# Mutating an antibody Fv against a Pleosporales ACB domain-containing protein

The target is an ACB domain-containing protein from Pleosporales: MPSAKFEEVYKKTREIKTGPSNDDLLNLYAYAKVAQGEDIEKAPKPGMMDFTGKAKRKRWQEVVDANTSQADAEKKYIELGESLIKTHLK

The starting Fv, numbered sequentially along each chain: VH: EVQLVQSGAEVKKPGSSVKVSCKASGGSFGKYLTSWVRQAPGQGLEWMGGIIALLYVEDYAQKFQGRVTITADESTSTAYMELSSLRSEDTAVYYCARSNGKEGWRFDSWGQGTLVTVSS VL: NFMLTQPHSVSESPGKTVTISCTRSSGSIGKGDVYWYQQRPGSAPTTVIYRNNKRPSGVPDRFSGSIDSSSNSASLTISGLKTEDEADYYCQSADAGLESLVFGGGTKLTVL

Folding the sequences together gives this model.
């Protein structure tokens, strides 16, 4: 189960409307999926024209293939999320 | 309007790899799908795969999965296609082509083509 | 997966009209938009029809495209044939449900 700190940061990052790079947004997505214990093998595969979905799943697979634990993914999410909140949330 | 300029012709031995480049000019690069399409001598067109650099995502036709790697360098507006484990039947002209996402799968710009000859 | 079948060659005289067919092997032709490309010898392809029946800027209105559900095919029609129309023509379609992007085998148009 993700920590209260993770849930707090997760809520705040969703308030950011513009500013973060696509790389940062993909990392936030992937770290959140792993931190939340989502099983990539059970997730629906994106369709042919859904390149955004393909990009998200690819980044998620990369974090999984790196053997990132739920705890490490949570830590990485919090670190990146706090940085983005400080830079982009007013 | 975009122009796509490809690297020059290559002669390769069976079992080796080739990497073809495709440089875009005259417009945005990374938000569009850049595809690779090949044409063997006297044959038709065959889609190999493509990349959207801004999204860090590529996809491949099933026939080429495992042998083709498509990459991009946003800073130089250049896409690359590398085909490994070359065989004589890989002799073809290799085109890069770009599609505008608003017009579906229309390939609205094509590079000049790169002849890759695989012979012993 | 599906195939797109075109006649290998067609010929017709200048000033006349030719129609090049593109028949889909399985599934409805209407499940994906059809695109047509012209390729002259030694050159890269160029688009002459997109989304079944639309022309890019600079393509003459004597080029037209159509869909026929009853024969499960698309057609490229070229009227008022000119000698510069001599080229190979490819249809192309994609079916997101089958995750495939397919070119037809190509048709060589000879203008005599």
């Amino acid at each position: 189960m993700p920590s209260a700190k993770f849930e707090e940061v997760y809520k705040k990052t969703r308030e950011i409307k513009t500013g973060p790079s696509n790389d940062d947004l993909l990392n936030l997505y992937a770290y959140a999926k792993v931190a939340q214990g989502e099983d990539i093998e059970k997730a629906p595969k994106p369709g042919m024209m859904d390149f955004t979905g393909k990009a998200k799943r690819k980044r998620w697979q990369e974090v999984v293939d790196a053997n990132t634990s739920q705890a490490d993914a949570e830590k990485k999410y919090i670190e990146l999320g706090e940085s983005l909140i400080k830079t982009h949330l007013k | 309007e975009v122009q796509l300029v490809q690297s020059g012709a290559e002669v390769k031995k069976p079992g080796s790899s080739v990497k073809v480049s495709c440089k875009a000019s005259g417009g945005s690069f990374g938000k569009y799908l850049t595809s690779w399409v090949r044409q063997a001598p006297g044959q038709g067109l065959e889609w190999m795969g493509g990349i959207i650099a801004l999204l860090y995502v590529e996809d491949y036709a099933q026939k080429f999965q495992g042998r083709v790697t498509i990459t991009a360098d946003e800073s130089t507006s250049t896409a690359y296609m590398e085909l490994s484990s070359l065989r004589s039947e890989d002799t073809a002209v290799y085109y890069c082509a770009r599609s505008n996402g608003k017009e579906g799968w229309r390939f609205d710009s094509w590079g000049q083509g790169t002849l890759v000859t695989v012979s012993s | 997966n599906f195939m797109l079948t075109q006649p290998h060659s067609v010929s017709e005289s200048p000033g006349k009209t030719v129609t090049i067919s593109c028949t889909r092997s399985s599934g409805s032709i209407g499940k994906g938009d059809v695109y047509w490309y012209q390729q002259r010898p030694g050159s890269a392809p160029t688009t002459v029809i997109y989304r079944n029946n639309k022309r890019p800027s600079g393509v003459p209105d004597r080029f037209s495209g159509s869909i026929d559900s009853s024969s499960n095919s698309a057609s490229l029609t070229i009227s008022g044939l000119k000698t510069e129309d001599e080229a190979d023509y490819y249809c192309q379609s994609a079916d997101a449900g089958l995750e495939s992007l397919v070119f037809g085998g190509g048709t060589k148009l000879t203008v005599l």

All structures and binding outcomes here are computed predictions, not laboratory measurements.

## Heavy-chain I52V

Q: What happens when Ile52 in CDR-H2 becomes valine?

A: The mutation is predicted to be helpful, and this mutant becomes the incumbent, the design to build on and beat. Valine is a carbon smaller but still rests against target Phe51, while heavy-chain Asp59 gains packing against target Lys54. The trim may let the loop settle closer.

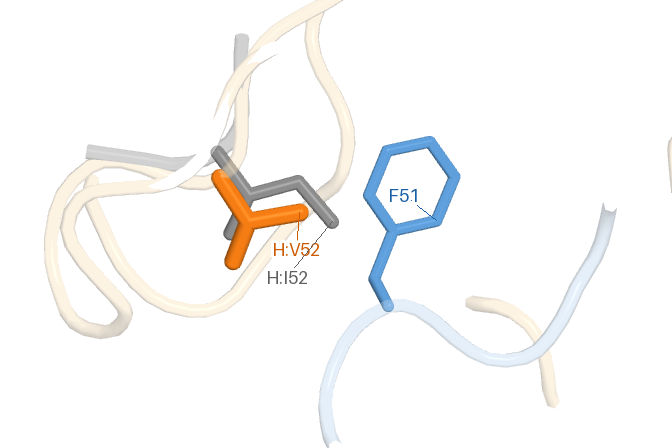
Heavy-chain I52V beside target Phe51, with the old side chain in gray, the new one in orange and the target in blue. Here and below, any dashes link polar atoms that lie close in one sampled model; the description keeps to bonds found in a majority of the models.

## Heavy-chain V57I

Q: How does isoleucine fare in place of Val57 in CDR-H2?

A: Predicted affinity is lower. Isoleucine keeps valine's contacts with target Phe51, Lys54 and Ala55 and also reaches Lys58. Light-chain Ala96 gains a backbone hydrogen bond with target Met48, but heavy-chain Asp59 loses its packing against target Lys54. The extra bulk may disturb how the loop meets this helix.

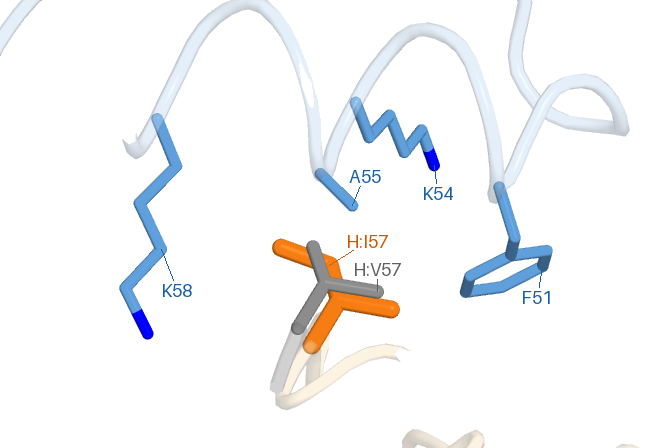
Heavy-chain V57I with target Phe51, Lys54, Ala55 and Lys58.

## Heavy-chain G101T

Q: What if Gly101 in CDR-H3 becomes threonine?

A: This is expected to help, and G101T joins I52V in the incumbent. Glycine has no stable contact with the target, and threonine only grazes target Phe51. So faint a contact explains little, though threonine might steady the loop by restricting its backbone.

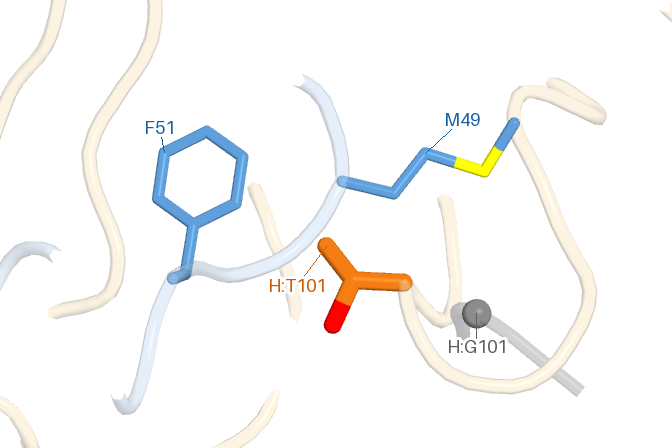
Heavy-chain G101T with target Met49 and Phe51.

## Heavy-chain D59G

Q: What does glycine do in place of Asp59 in CDR-H2?

A: It is predicted to be very harmful. Aspartate lies against target Phe51 and forms a salt bridge with Lys54, whereas glycine merely brushes these residues and Met48. The pose shifts, bringing heavy-chain Trp47 and light-chain Leu98 onto target Met49, while heavy-chain Leu54, Leu55 and Tyr56 lose contacts with target Asn22, Phe51 and Asp23, respectively. The charge pair probably helps position the whole loop.

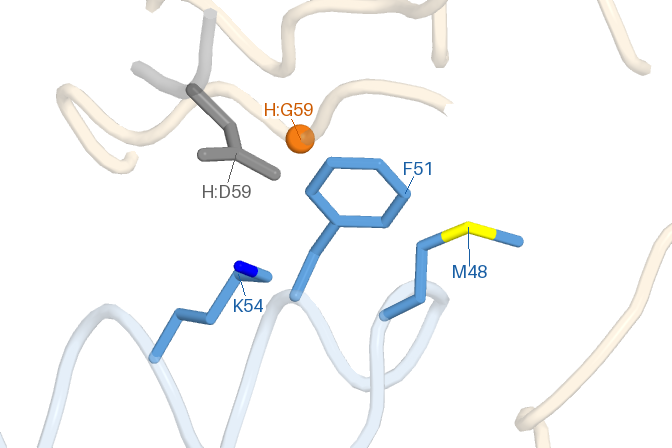
Heavy-chain D59G with target Met48, Phe51 and Lys54.

## Heavy-chain L33I

Q: How does swapping Leu33 in CDR-H1 for its isomer affect the design?

A: The swap is expected to hurt. Both side chains touch target Phe51, but heavy-chain Trp105 now loses its packing on target Met48 and Phe51. New heavy-chain contacts with target Met49 and Asn22 apparently do not compensate. Isoleucine branches nearer the backbone, which may alter the fit around the aromatic ring.

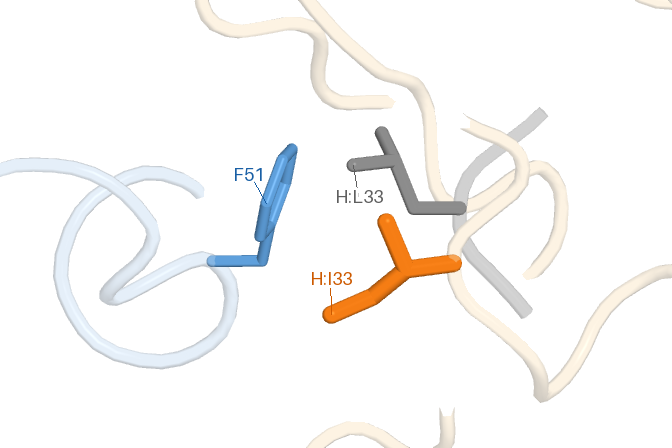
Heavy-chain L33I with target Phe51.

## Heavy-chain V57I alongside Thr101

Q: What does V57I do now that the incumbent carries heavy-chain Thr101?

A: Predicted affinity is much lower. Isoleucine meets target Phe51, Lys54 and Ala55 just as valine does, and light-chain Glu99 gains packing on target Met48. These contacts do not explain the size of the drop, but both backgrounds favor valine.

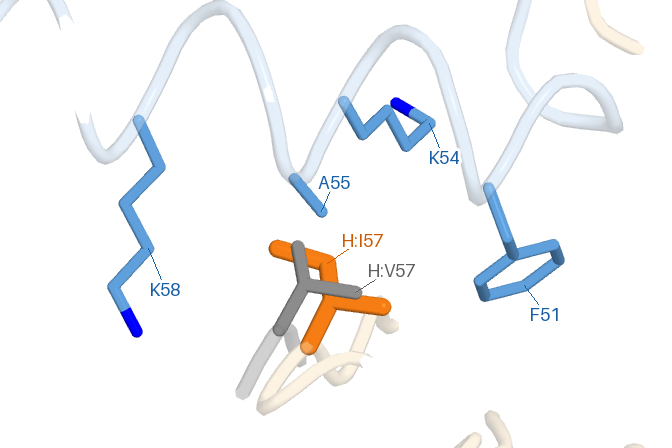
Heavy-chain V57I beside target Phe51, Lys54, Ala55 and Lys58.

## Light-chain E99D

Q: What comes of shortening Glu99 in CDR-L3 to aspartate?

A: The mutation is predicted to be harmless but brings no gain, so the incumbent stays. Glutamate only skims target Met48, while aspartate sits against Gly47 and Met48 and hydrogen-bonds to the latter's backbone. Added contacts need not raise predicted affinity.

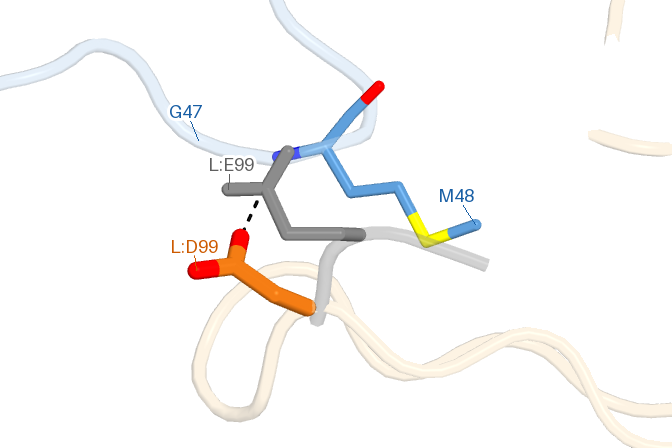
Light-chain E99D with target Gly47 and Met48, the old binder overlaid on the new pose.

## Heavy-chain L55I

Q: What if Leu55 in CDR-H2 becomes isoleucine?

A: This is expected to hurt badly. Leucine leans on target Phe51, but the mutant cannot be placed reliably on the target, so its contacts are unknown. Since both residues are hydrophobic and equal in size, shape is the likely issue.

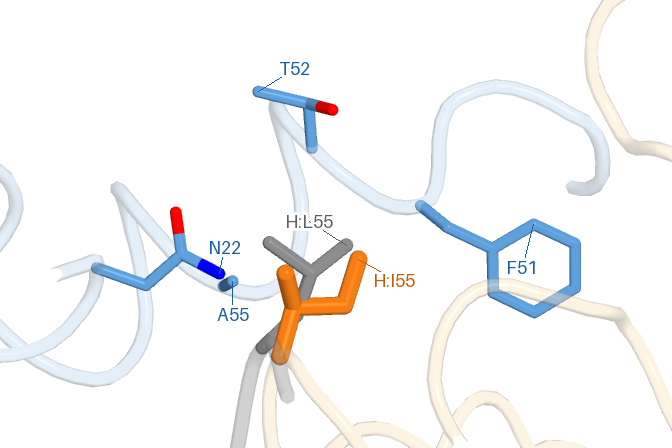
Heavy-chain L55I with target Asn22, Phe51, Thr52 and Ala55.

## Heavy-chain D59N

Q: How does neutral asparagine compare with Asp59?

A: Predicted affinity is far lower. Asparagine still touches target Phe51 and hydrogen-bonds to Lys54 and the Met48 backbone, but it cannot form a salt bridge. The pose shifts, and light-chain Leu98 gains backbone hydrogen bonds with target Met48 and Met49. Meanwhile, heavy-chain Glu58 loses its salt bridge with target Lys58. Together with D59G, this suggests that the negative charge itself matters.

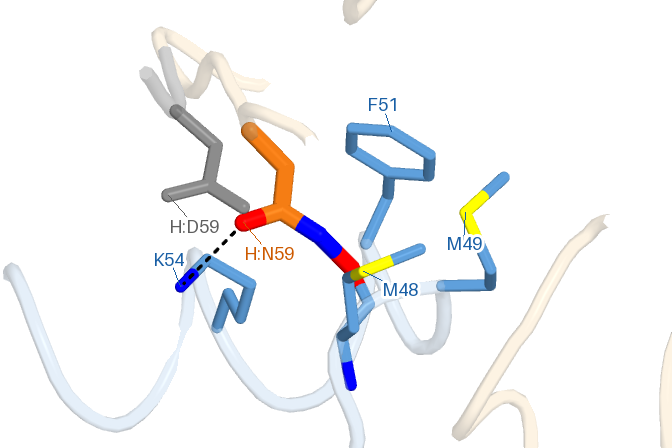
Heavy-chain D59N with target Met48, Met49, Phe51 and Lys54.

## Heavy-chain L55T+T101M

Q: What happens when Leu55 becomes threonine and Thr101 becomes methionine?

A: The pair is predicted to be very harmful. In the incumbent, Leu55 rests on target Phe51 and Thr101 just reaches it. The mutant has no trustworthy binding geometry to compare, and the two effects cannot be separated, although L55I makes position 55 a suspect.

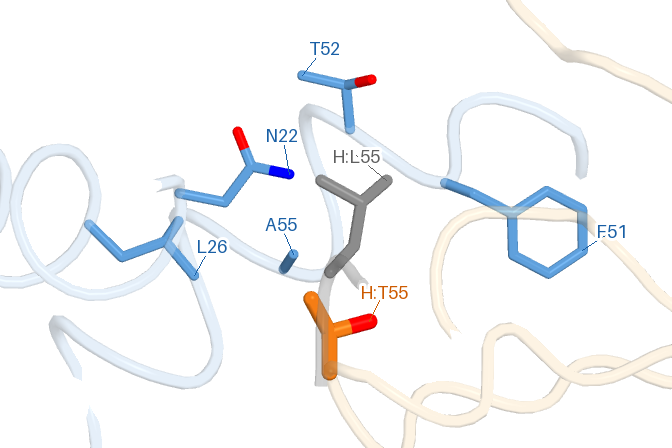
Heavy-chain L55T with target Asn22, Leu26, Phe51, Thr52 and Ala55.

## Heavy-chain L55Y + light-chain E99D

Q: How does tyrosine at heavy-chain position 55 fare with aspartate at light-chain position 99?

A: Together they are expected to hurt greatly. Tyrosine trades leucine's contact with target Phe51 for Asn22, Leu26 and Ala55, while aspartate again touches target Met48 and bonds to its backbone. Heavy-chain Leu54, Tyr56 and Glu58 lose their respective interactions with target Asn22, Asp23 and Lys58. Because E99D alone is neutral, the likelier cause is the large ring displacing CDR-H2.

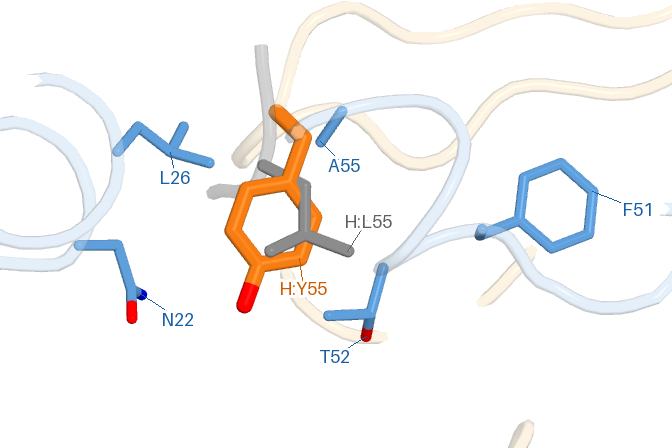
Heavy-chain L55Y with target Asn22, Leu26, Phe51, Thr52 and Ala55.

## Light-chain A94L

Q: What does enlarging Ala94 in CDR-L3 to leucine do?

A: Predicted affinity is about the same, and the incumbent keeps alanine. Alanine makes no lasting contact, whereas leucine reaches target Met48 and Met49, and light-chain Glu99 also settles against Met48. The methionines seem to accommodate a larger hydrophobic neighbor without rewarding this one.

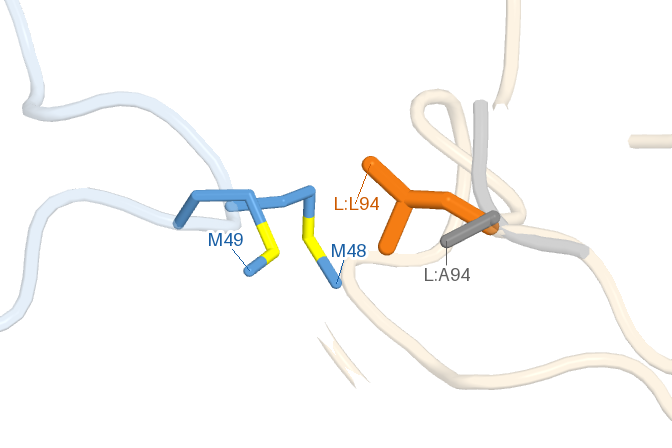
Light-chain A94L with target Met48 and Met49.

## Heavy-chain L55Y

Q: What does tyrosine at position 55 do on its own?

A: It is predicted to be strongly harmful. Where leucine sits against target Phe51, the tyrosine mutant yields no dependable pose from which to read contacts. The outcome does show that L55Y can cause a large predicted loss without light-chain E99D.

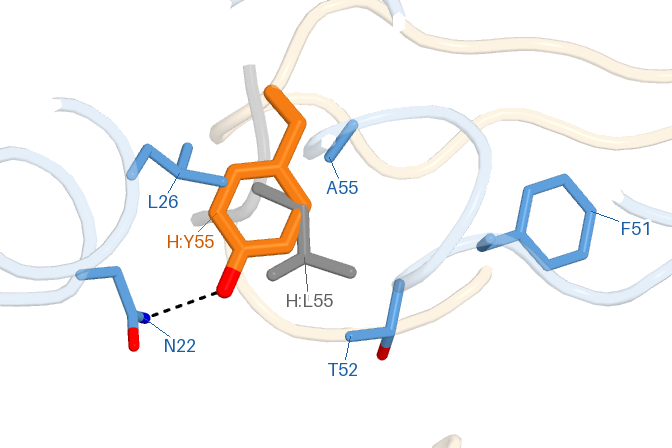
Heavy-chain L55Y beside target Asn22, Leu26, Phe51, Thr52 and Ala55.

## Heavy-chain V52G

Q: What if Val52 in CDR-H2 shrinks to glycine?

A: The mutant has far lower predicted affinity. Glycine removes a side chain that touches target Phe51, and the binder's placement becomes uncertain. With valine ahead of both isoleucine and glycine, this position seems to need a compact hydrophobic group.

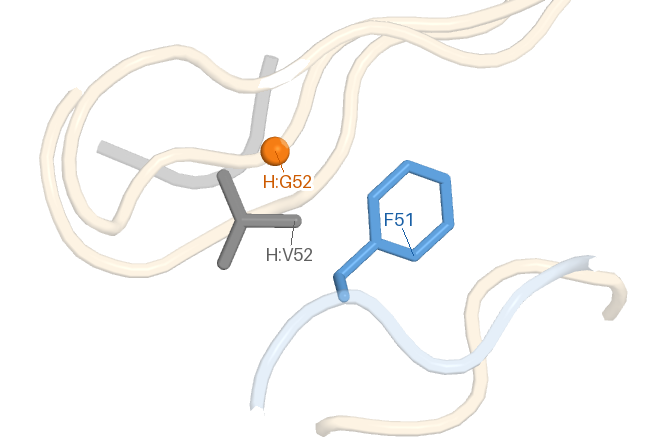
Heavy-chain V52G with target Phe51.

## Heavy-chain L33V

Q: How does valine compare with Leu33 in CDR-H1?

A: Valine is predicted to be harmful. It still contacts target Phe51, and light-chain Glu99 gains packing and a hydrogen bond at target Met48, but heavy-chain Trp105 comes away from Phe51. L33I loses that contact too, suggesting that side chains branched next to the backbone fit this cluster less well than leucine.

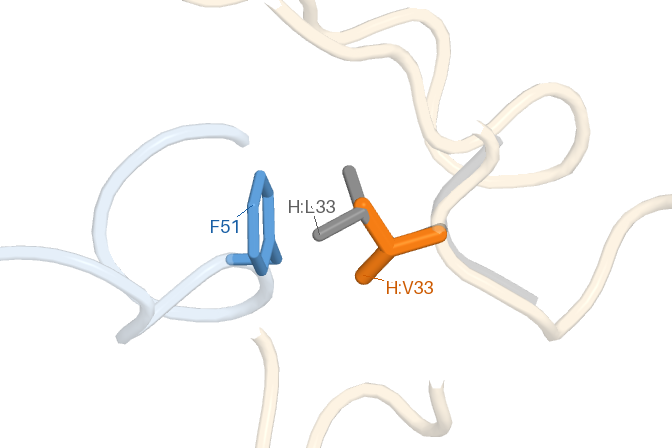
Heavy-chain L33V with target Phe51.

## Light-chain E99V

Q: What happens when Glu99 in CDR-L3 becomes hydrophobic valine?

A: The mutation is expected to hurt. Both residues only graze target Met48, so the contacts offer no explanation. Since aspartate is tolerated, the position may prefer an acidic or at least polar side chain.

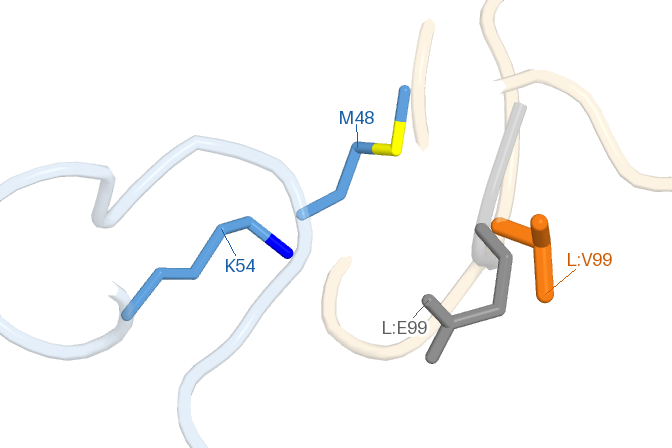
Light-chain E99V with target Met48 and Lys54.

## Heavy-chain L54G + light-chain A94Y

Q: What comes of changing Leu54 in CDR-H2 to glycine and Ala94 in CDR-L3 to tyrosine?

A: Predicted affinity is much higher, and this mutant becomes the incumbent. Glycine keeps leucine's hydrogen bond to target Asn22, which runs through the binder's backbone and needs no side chain. Tyrosine lies against target Met48 and Met49, where alanine has no steady contact, and aromatic rings generally pair well with methionine.

The heavy-chain contacts also rearrange. Framework Trp47 gains target Met49 and Phe51, Leu55 moves from target Phe51 to Asn22, and Trp105 gives up target Met48 and Phe51. Tyrosine's packing and glycine's flexibility could each contribute, but neither mutation is tested alone, so the credit belongs to the pair.

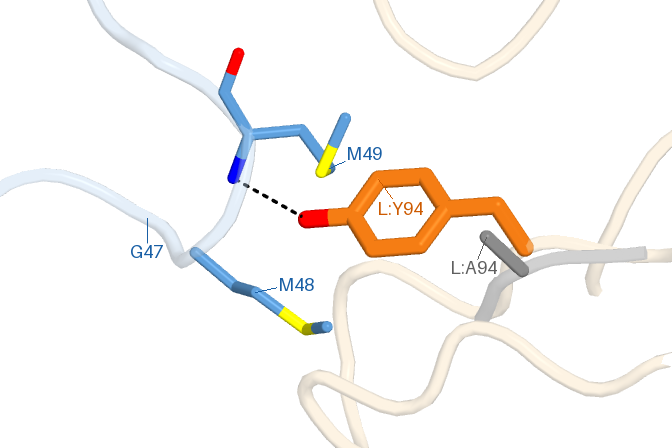
Light-chain A94Y with target Gly47, Met48 and Met49, the old binder overlaid on the new pose.

## Heavy-chain I52V+L54G+G101T + light-chain A94Y

The best design overall carries these four mutations. Its interface is modelled with confidence, and its predicted affinity is far higher than that of the starting Fv.

Its sequence: VH: EVQLVQSGAEVKKPGSSVKVSCKASGGSFGKYLTSWVRQAPGQGLEWMGGIVAGLYVEDYAQKFQGRVTITADESTSTAYMELSSLRSEDTAVYYCARSNTKEGWRFDSWGQGTLVTVSS VL: NFMLTQPHSVSESPGKTVTISCTRSSGSIGKGDVYWYQQRPGSAPTTVIYRNNKRPSGVPDRFSGSIDSSSNSASLTISGLKTEDEADYYCQSYDAGLESLVFGGGTKLTVL

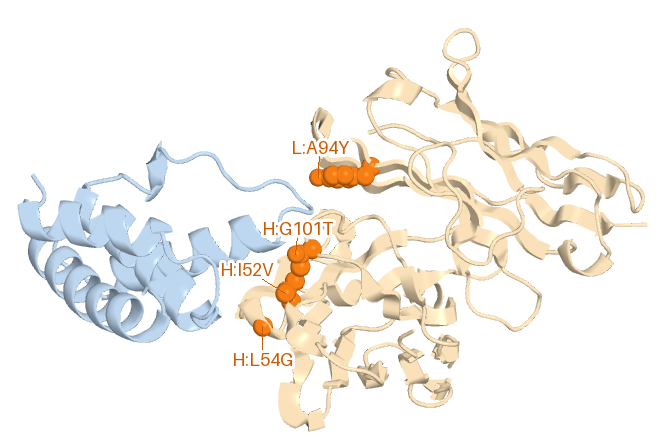
The final complex, with the target in pale blue, the binder in pale orange and the side chains that differ from the start as orange spheres.

## What this target wants from a binder

The predictions favor a closely fitted hydrophobic cradle for target Phe51, built from heavy-chain Leu33, Trp47, Val52 and Val57. Leucine is preferred at 33 and valine at 52 and 57. Heavy-chain position 55 also favors leucine, which ends up against target Asn22 and Ala55, and position 101 does better with threonine than glycine.

Beside the cradle, the favored design pairs heavy-chain Asp59 and Glu58 with target Lys54 and Lys58 in salt bridges, although only Asp59 is tested by mutation. Heavy-chain Gly54 and Tyr56 add backbone hydrogen bonds to target Asn22 and Lys58.

The target's loop at Met48 and Met49 meets aromatic side chains from heavy-chain Trp47 and Trp105 and light-chain Tyr94, the last favored in combination with heavy-chain Gly54. At nearby light-chain position 99, the two acidic residues fare about equally.

The predictions argue against valine at light-chain position 99. At heavy-chain positions, they disfavor removing the charge at 59, removing the side chain at 52, enlarging 57 to isoleucine, and replacing leucine with isoleucine or valine at 33 or with isoleucine or tyrosine at 55.